The target is a phage tail terminator family protein from Clostridium, or possibly one domain of it. The site combines a largely hydrophobic patch of β-strands, a short helix and neighbouring loops rich in polar residues.

Target sequence: MLKEIINDVVETIASNFTNCTVYVGNTEKNIKRPSFLVSYKESTIEALNLWTYRDNMIIQIIYFAPLNNNVPDAMEQYSVYDKLNKLFAQGFITVKDRKIKINKITGGNNDYFIKELIGETGYREIFIKLYLDVPECREEQLNYGDNNETSKSIEFKLQEV

Starting minibinder, 94 residues: SNEESIKKVKKIIKMVKKLKDMGYFETLFTLMDALKELVEVALANKGRPKVLDKAKEALRGLVKYKKAEDFDGNADMIPKIEKKLEKVLEALQQ

Predicted starting complex, target first:
């Protein structure tokens, strides 16, 4: 489901920030601003039984604010941060009519305060991390077809082995 | 330990040498990782002024490059950062 989850997060951001480019990978030597990077960070896989597992998945969303004299607009960053949190505040995302639980949202900026050492801080991008609970079935046991897609009835958390 | 600091600085030098071959996001994340590692070296060596002073100069170089934004247009900073990191390594080895 990683591809579908990334696509849903990208579409959610794109539809709510229509003036922003949304990147999904490492592509350009330069970027447009304002923009977002949506990226997969990591997964922790838990076997639930012989047929199912849980993907504890982390998706990161970074905002690249417009720069003025190579400094990001902090008020713009705070505004975007608030809007990002509100977009996911219901505690789930919907992918293929499945509700995928968001266990927690963390965020802020990646600040390595070096002020004590050299008397300055770098400017920072602001981000959120979505901690998703993604139960999955072994694909070969599902044997599902999207043809059973009268949609709301096809969402399973279990499958026969 | 001093060996852990030497290992970290050698790692940072390898990361910095690769920056020119990277796209924007890869460069950004590599710089963030390098800064984190170098802060750890500086903090571990606060009692050694010669090491600490060289680590601070390398930190300033990394921060300046990160703030430059146009990583390709400022790629001439990369060899300067490498030289500063080599001086950190030299100080650690004395």
């Amino acid at each position: 489901m990683l591809k579908e989850i990334i696509n849903d997060v990208v579409e959610t951001i794109a539809s709510n920030f229509t003036n922003c480019t949304v990147y999904v990978g490492n592509t350009e030597k330069n970027i447009k601003r304002p923009s977002f990077l949506v990226s997969y960070k990591e997964s922790t896989i838990e076997a639930l039984n012989l047929w199912t597992y849980r993907d504890n998945m982390i998706i990161q969303i970074i905002y690249f604010a417009p720069l003025n004299n190579n400094v990001p607009d902090a008020m713009e960053q705070y505004s975007v941060y608030d809007k990002l949190n509100k977009l996911f505040a219901q505690g789930f995302i919907t992918v293929k009519d499945r509700k995928i639980k968001i266990n927690k949202i963390t965020g802020g900026n990646n600040d390595y305060f070096i002020k004590e050492l050299i008397g300055e801080t770098g400017y920072r991008e602001i981000f959120i991390k979505l901690y998703l609970d993604v139960p999955e079935c072994r694909e070969e046991q599902l044997n599902y077809g999207d043809n059973n897609e009268t949609s709301k009835s096809i969402e399973f958390k279990l499958q026969e082995v | 330990s001093n060996e852990e600091s030497i290992k970290k600085v050698k790692k940072i030098i390898k990361m910095v040498k690769k920056l020119k071959d990277m796209g924007y996001f890869e460069t950004l994340f590599t710089l963030m990782d390098a800064l984190k590692e170098l802060v750890e070296v500086a903090l571990a060596n606060k009692g050694r002024p010669k090491v600490l002073d060289k680590a601070k100069e390398a930190l300033r170089g990394l921060v300046k490059y990160k703030k430059a934004e146009d990583f390709d247009g400022n790629a001439d900073m990369i060899p300067k950062i490498e030289k500063k990191l080599e001086k950190v390594l030299e100080a650690l080895q004395q």

All complexes described here are modelled, and the binding outcomes drawn from them are predictions rather than measurements. Each candidate is made from and compared with the reference, the best design so far, which is initially the starting sequence.

Candidate 1 changes F to M at position 29, K to R at 56 and E to K at 69, and the predicted effect is negative. In helix 2, binder M29 keeps the contacts with target L37 and I62, while R56 in helix 3 hydrogen-bonds to the target L117 backbone. Reversing the charge at loop position 69 removes a salt bridge to target R33, one possible cost.

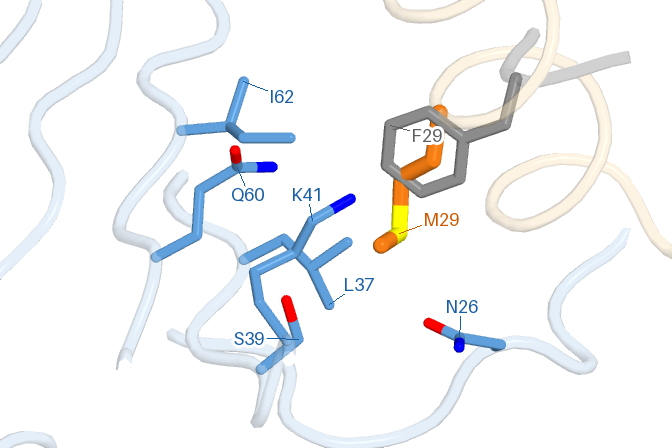
F to M at position 29 near target L37 and I62, with the old side chain gray, the new one orange and target residues blue. Dashes in these pictures mark polar contacts in a single prediction; only those that persist from model to model count as bonds in the text.

Candidate 2 combines M to H at position 32, A to G at 42 and L to D at 59. Its predicted effect is negative. Binder H32 hydrogen-bonds to the target N110 backbone, but G42 only grazes target L117. Binder D59 sets a carboxylate against target L117 and I118, which probably offer little compensation for its lost water.

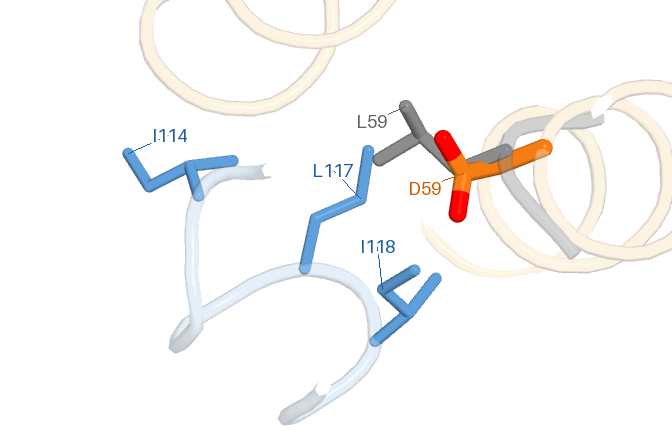
L to D at position 59, with target I114, L117 and I118.

In candidate 3, E to H at position 26, L to N at 28 and K to L at 67 have a negative predicted effect. Binder H26 gains a backbone hydrogen bond to target N26, but polar N28 largely loses contact with the ring of target F64. Binder L67 stays against target Y123 while giving up the lysine's salt bridge to E120 and hydrogen bond to T121.

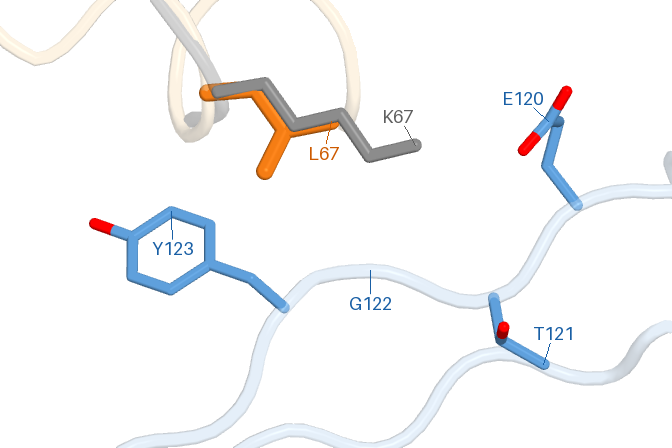
K to L at position 67, with target E120, T121 and Y123.

Candidate 4 carries F to W at position 25 and L to E at 59, with a strongly negative predicted effect. No reliable pose emerges, so new contacts cannot be read. In the reference, binder F25 nestles among target Y23, I31, L37 and F64, and L59 meets target I118. Excess bulk in that pocket or charge beside I118 could be responsible.

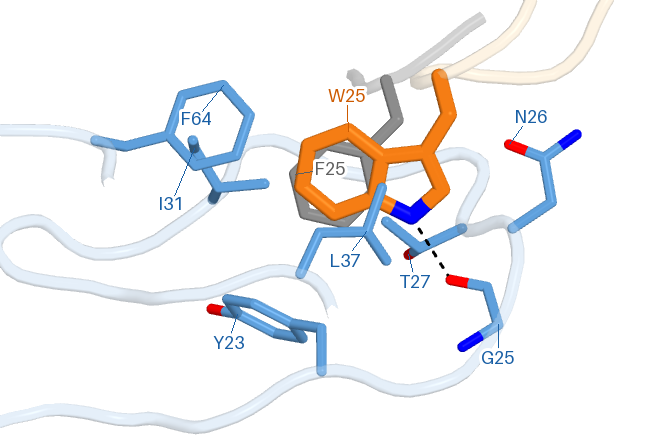
F to W at position 25, with target Y23, I31, L37 and F64.

For candidate 5, F to V at position 25 and K to L at 66, the predicted effect is strongly negative. The binder's placement is again uncertain. Valine is probably too short to fill the phenylalanine's pocket, and leucine cannot make the lysine's side-chain hydrogen bond to the target Y123 backbone.

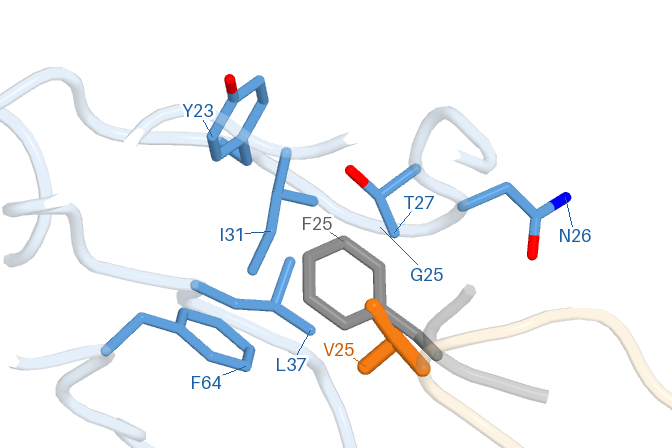
F to V at position 25, with target Y23, I31, L37 and F64.

Candidate 6 introduces A to E at position 42 and K to F at 67. The predicted effect is negative and large, and no dependable complex is obtained. A charge replaces the small methyl group facing target L117, and the lysine that paired with target E120 disappears, but their contributions cannot be separated.

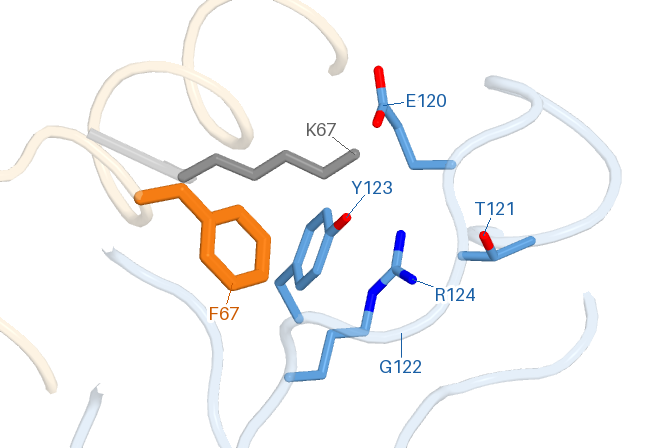
K to F at position 67, with target E120, T121 and Y123.

Candidate 7 changes Y to F at position 24 and K to A at 67, and the predicted effect is positive. Without the hydroxyl, binder F24 loses the hydrogen bond to target R33, but retains contact with I31 and the backbone pairing with E28. Binder A67 exchanges the lysine's contacts for a backbone hydrogen bond to target R124. The backbones of binder residues 24 and 25 now bond to target N26, and binder M32 reaches target Y123, suggesting a slightly reseated interface. Both mutations enter the reference.

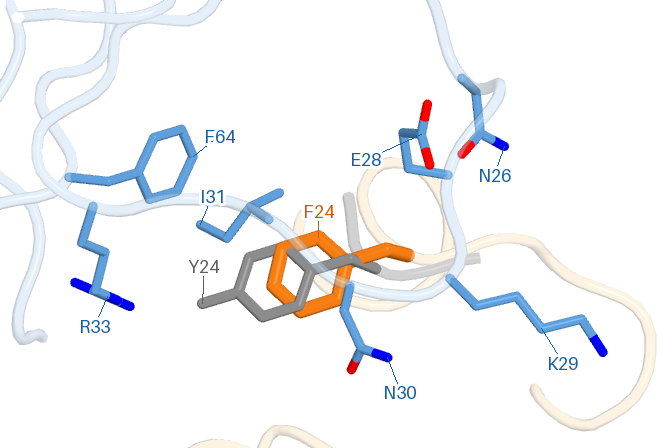
Y to F at position 24, with target N26, E28, I31 and R33.

Candidate 8 adds L to F at position 28 and A to M at 68, with a positive predicted effect. Where the leucine met only target F64, binder F28 also reaches E125 and F127. Binder M68 merely brushes target N70, so broader aromatic packing is the likelier explanation, although it is not tested alone. The backbones of binder K20 and M22 also bond to target K29. This candidate becomes the reference.

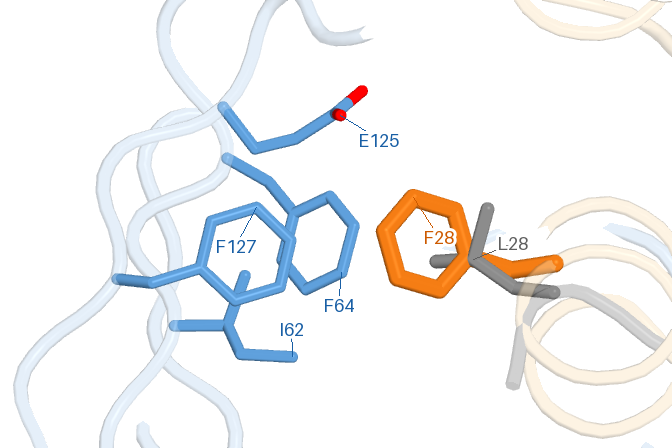
L to F at position 28, with target F64, E125 and F127.

In candidate 9, L to M at position 43, A to K at 67 and E to G at 69 give a positive predicted effect. Flexible binder M43 extends its contact from target F113 to L117, and nearby binder K46 gains a salt bridge to target E116. The restored K67 recovers its links to target E120 and T121 and bonds through its backbone to N70 and R124. Binder G69 sheds contacts with target R33 and L67 but keeps a backbone bond to N70. All three mutations are carried forward.

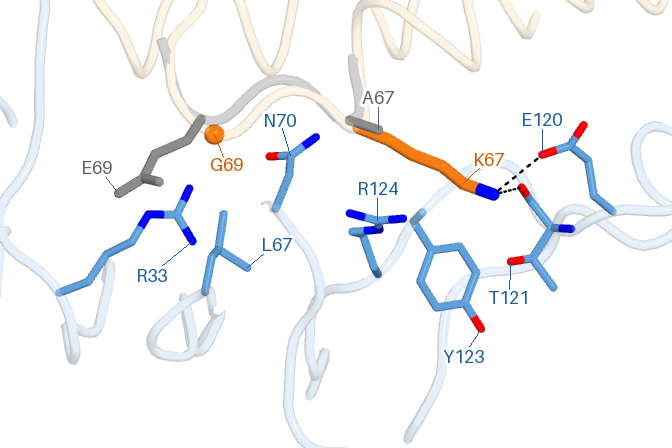
A to K at position 67 and E to G at 69, with target R33, N70, E120 and R124.

Candidate 10 reverts M to A at position 68 and G to E at 69. The predicted effect is negative. Binder E69 forms salt bridges with target R33 and R124, but also approaches the like charge of target E125. With A68 making no steady contact, the binder loop loses its backbone bonds to target N70, so the new ion pairs may not repay the disturbance.

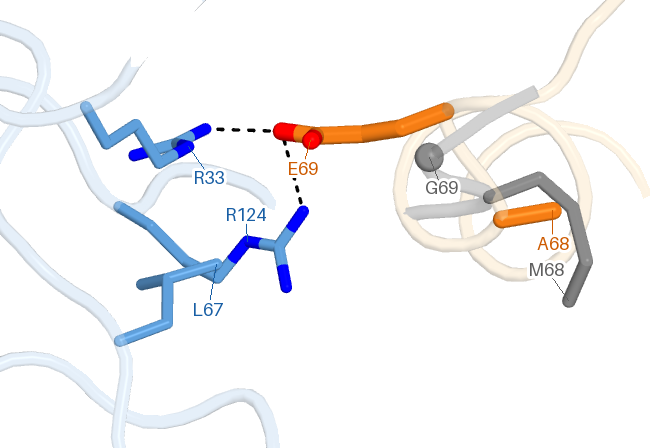
G to E at position 69 and M to A at 68, with target R33, L67 and R124 and the old binder laid onto the new pose.

Candidate 11 pairs F to L at position 25 with L to A at 59, and its predicted effect is strongly negative. Binder L25 remains in the pocket but no longer reaches target Y23, while A59 scarcely meets target L117 and I118. Binder M43 and K46 also lose their hold on the target helix. Both smaller side chains probably leave space unfilled.

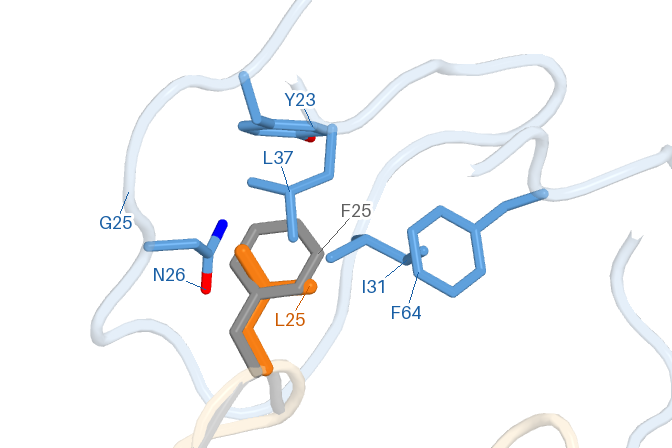
F to L at position 25, with target Y23, I31, L37 and F64.

With F to Y at position 24, F to L at 28 and M to Y at 32, candidate 12 has a strongly negative predicted effect. Binder Y24 regains the hydrogen bond to target R33, but L28 retreats to target F64 alone, and Y32 leaves target F127 to skim D111. Uncovering F127 plausibly outweighs the recovered bond.

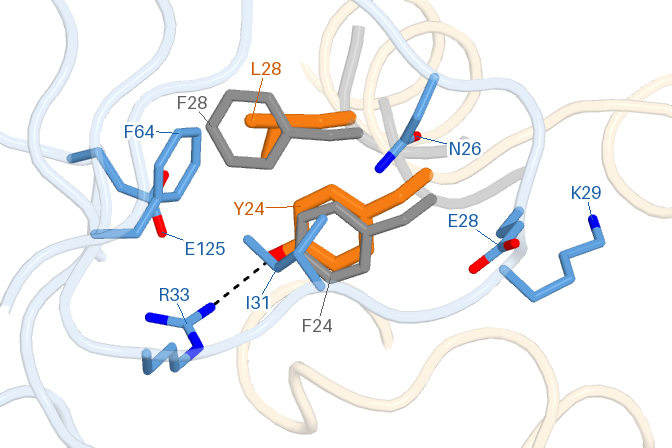
F to Y at position 24 and F to L at 28, with target R33, F64 and E125.

Candidate 13 changes F to V at position 25 and F to Y at 29. A large negative effect is predicted. Binder Y29 preserves contact with target L37 and I62 and adds a hydrogen bond to S39. Binder V25, however, loses target Y23, G25, I31 and F64, and binder F28 and M32 slip off target F127. An underfilled pocket is the likely cause.

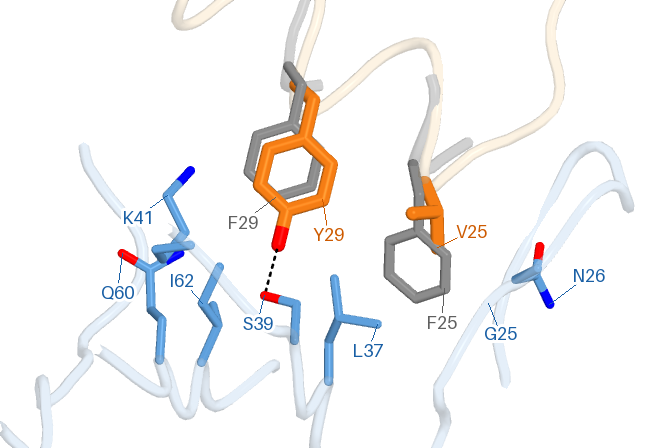
F to V at position 25 and F to Y at 29, with target N26, L37, S39 and I62.

Candidate 14 carries G to T at position 23, L to F at 59 and K to T at 66, for a strongly negative predicted effect. Binder T23 settles against target T27, and F59 additionally reaches target I114, but binder V39 loses I114 and the contacts with target F127 disappear. The ring may displace neighbouring packing. Short binder T66 also forfeits the lysine's bonds to target G122 and E125.

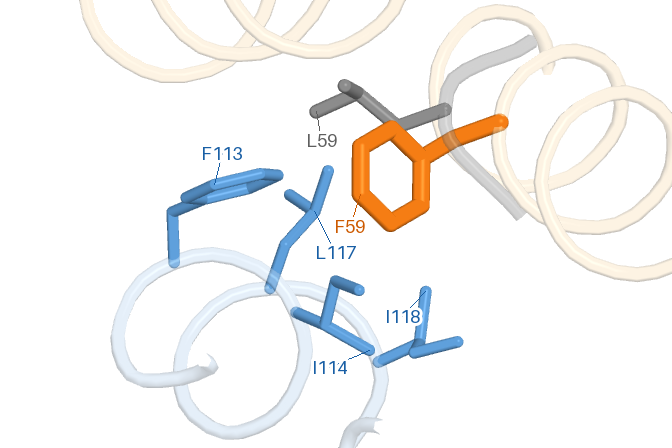
L to F at position 59, with target I114, L117 and I118.

For candidate 15, F to I at position 25, A to V at 42 and K to Y at 56, the predicted effect is strongly negative. Binder V42 and Y56 keep their predecessors' partners on the target helix, although binder M43 and K46 disengage from it. Binder I25 misses target Y23, I31 and F64, suggesting that hydrophobicity cannot replace the reach of a phenyl ring.

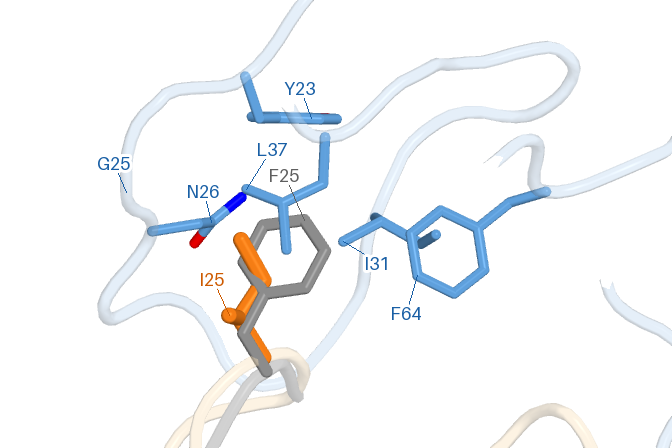
F to I at position 25, with target Y23, I31, L37 and F64.

Candidate 16 introduces D to W at position 21 and F to W at 28, with a negative predicted effect. Binder position 21 stays marginal to target K29. Binder W28 gains target I62, Y123 and a hydrogen bond to E125, yet both it and binder M32 lose target F127. The larger ring seems to redirect the packing without improving it.

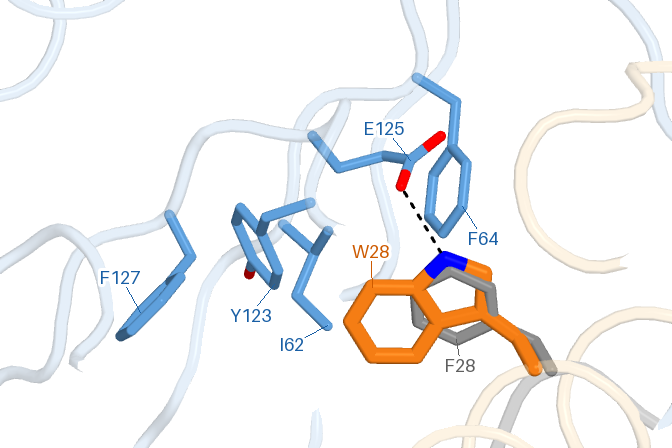
F to W at position 28, with target I62, F64, Y123, E125 and F127.

In candidate 17, F to L at position 28 and R to K at 60 have a large negative predicted effect. Binder K60 lies against target I118 as the arginine did, whereas L28 loses target E125 and F127. The binder's M32 contact with F127 and K66 salt bridge to E125 also vanish. As in candidate 12, the missing ring is the probable cause.

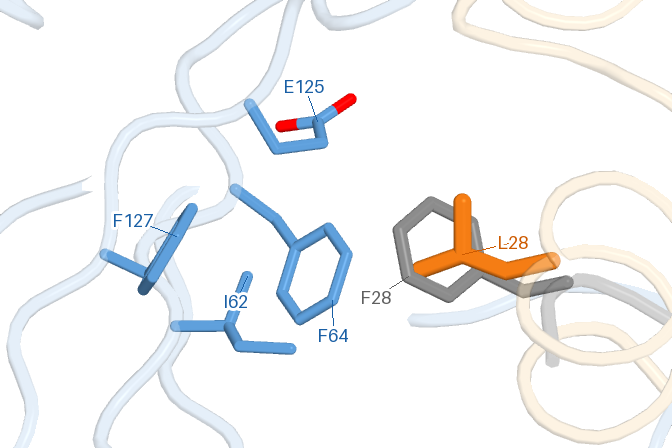
F to L at position 28, with target F64, E125 and F127.

Candidate 9 is the best design overall, with a confidently modelled interface and a large predicted improvement over the start. It carries Y to F at position 24, L to F at 28, L to M at 43, A to M at 68 and E to G at 69.

Final sequence: SNEESIKKVKKIIKMVKKLKDMGFFETFFTLMDALKELVEVAMANKGRPKVLDKAKEALRGLVKYKKMGDFDGNADMIPKIEKKLEKVLEALQQ

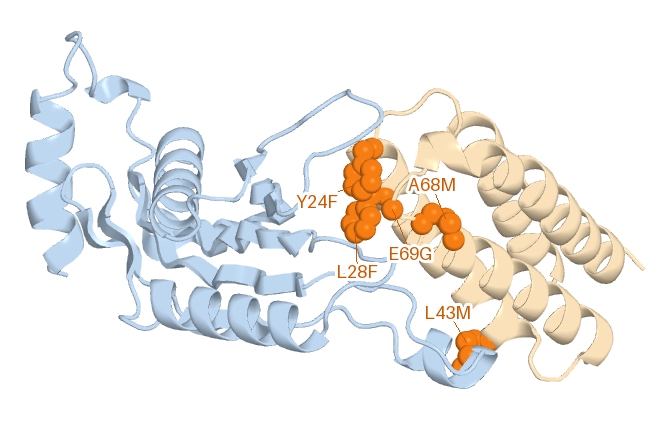
The final complex, with the target pale blue, the binder pale orange and side chains that differ from the start as orange spheres.

Every candidate combines mutations, so preferences at single positions remain inferences. The predictions favor a phenylalanine cluster on binder helix 2: F24 beside target I31 and F64, F25 in the pocket lined by Y23, I31, L37 and F64, F28 spanning F64 and F127, and F29 over L37 and I62. Binder M32 helps cover target F127. Both smaller and larger replacements at 25 and 28 accompany poorer outcomes.

Against target F113, I114, L117 and I118, the predictions favor fitted nonpolar side chains, namely binder A42, M43 and L59, and disfavor acids at 42 or 59 and a change of size at 59. At the rim, they favor binder lysines 46, 66 and 67 facing target E116, E125 and E120 respectively, with M68 and G69 in the loop beside target N70. Extra hydrogen bonds or salt bridges are best avoided when they come at the expense of hydrophobic packing or the loop's backbone contacts.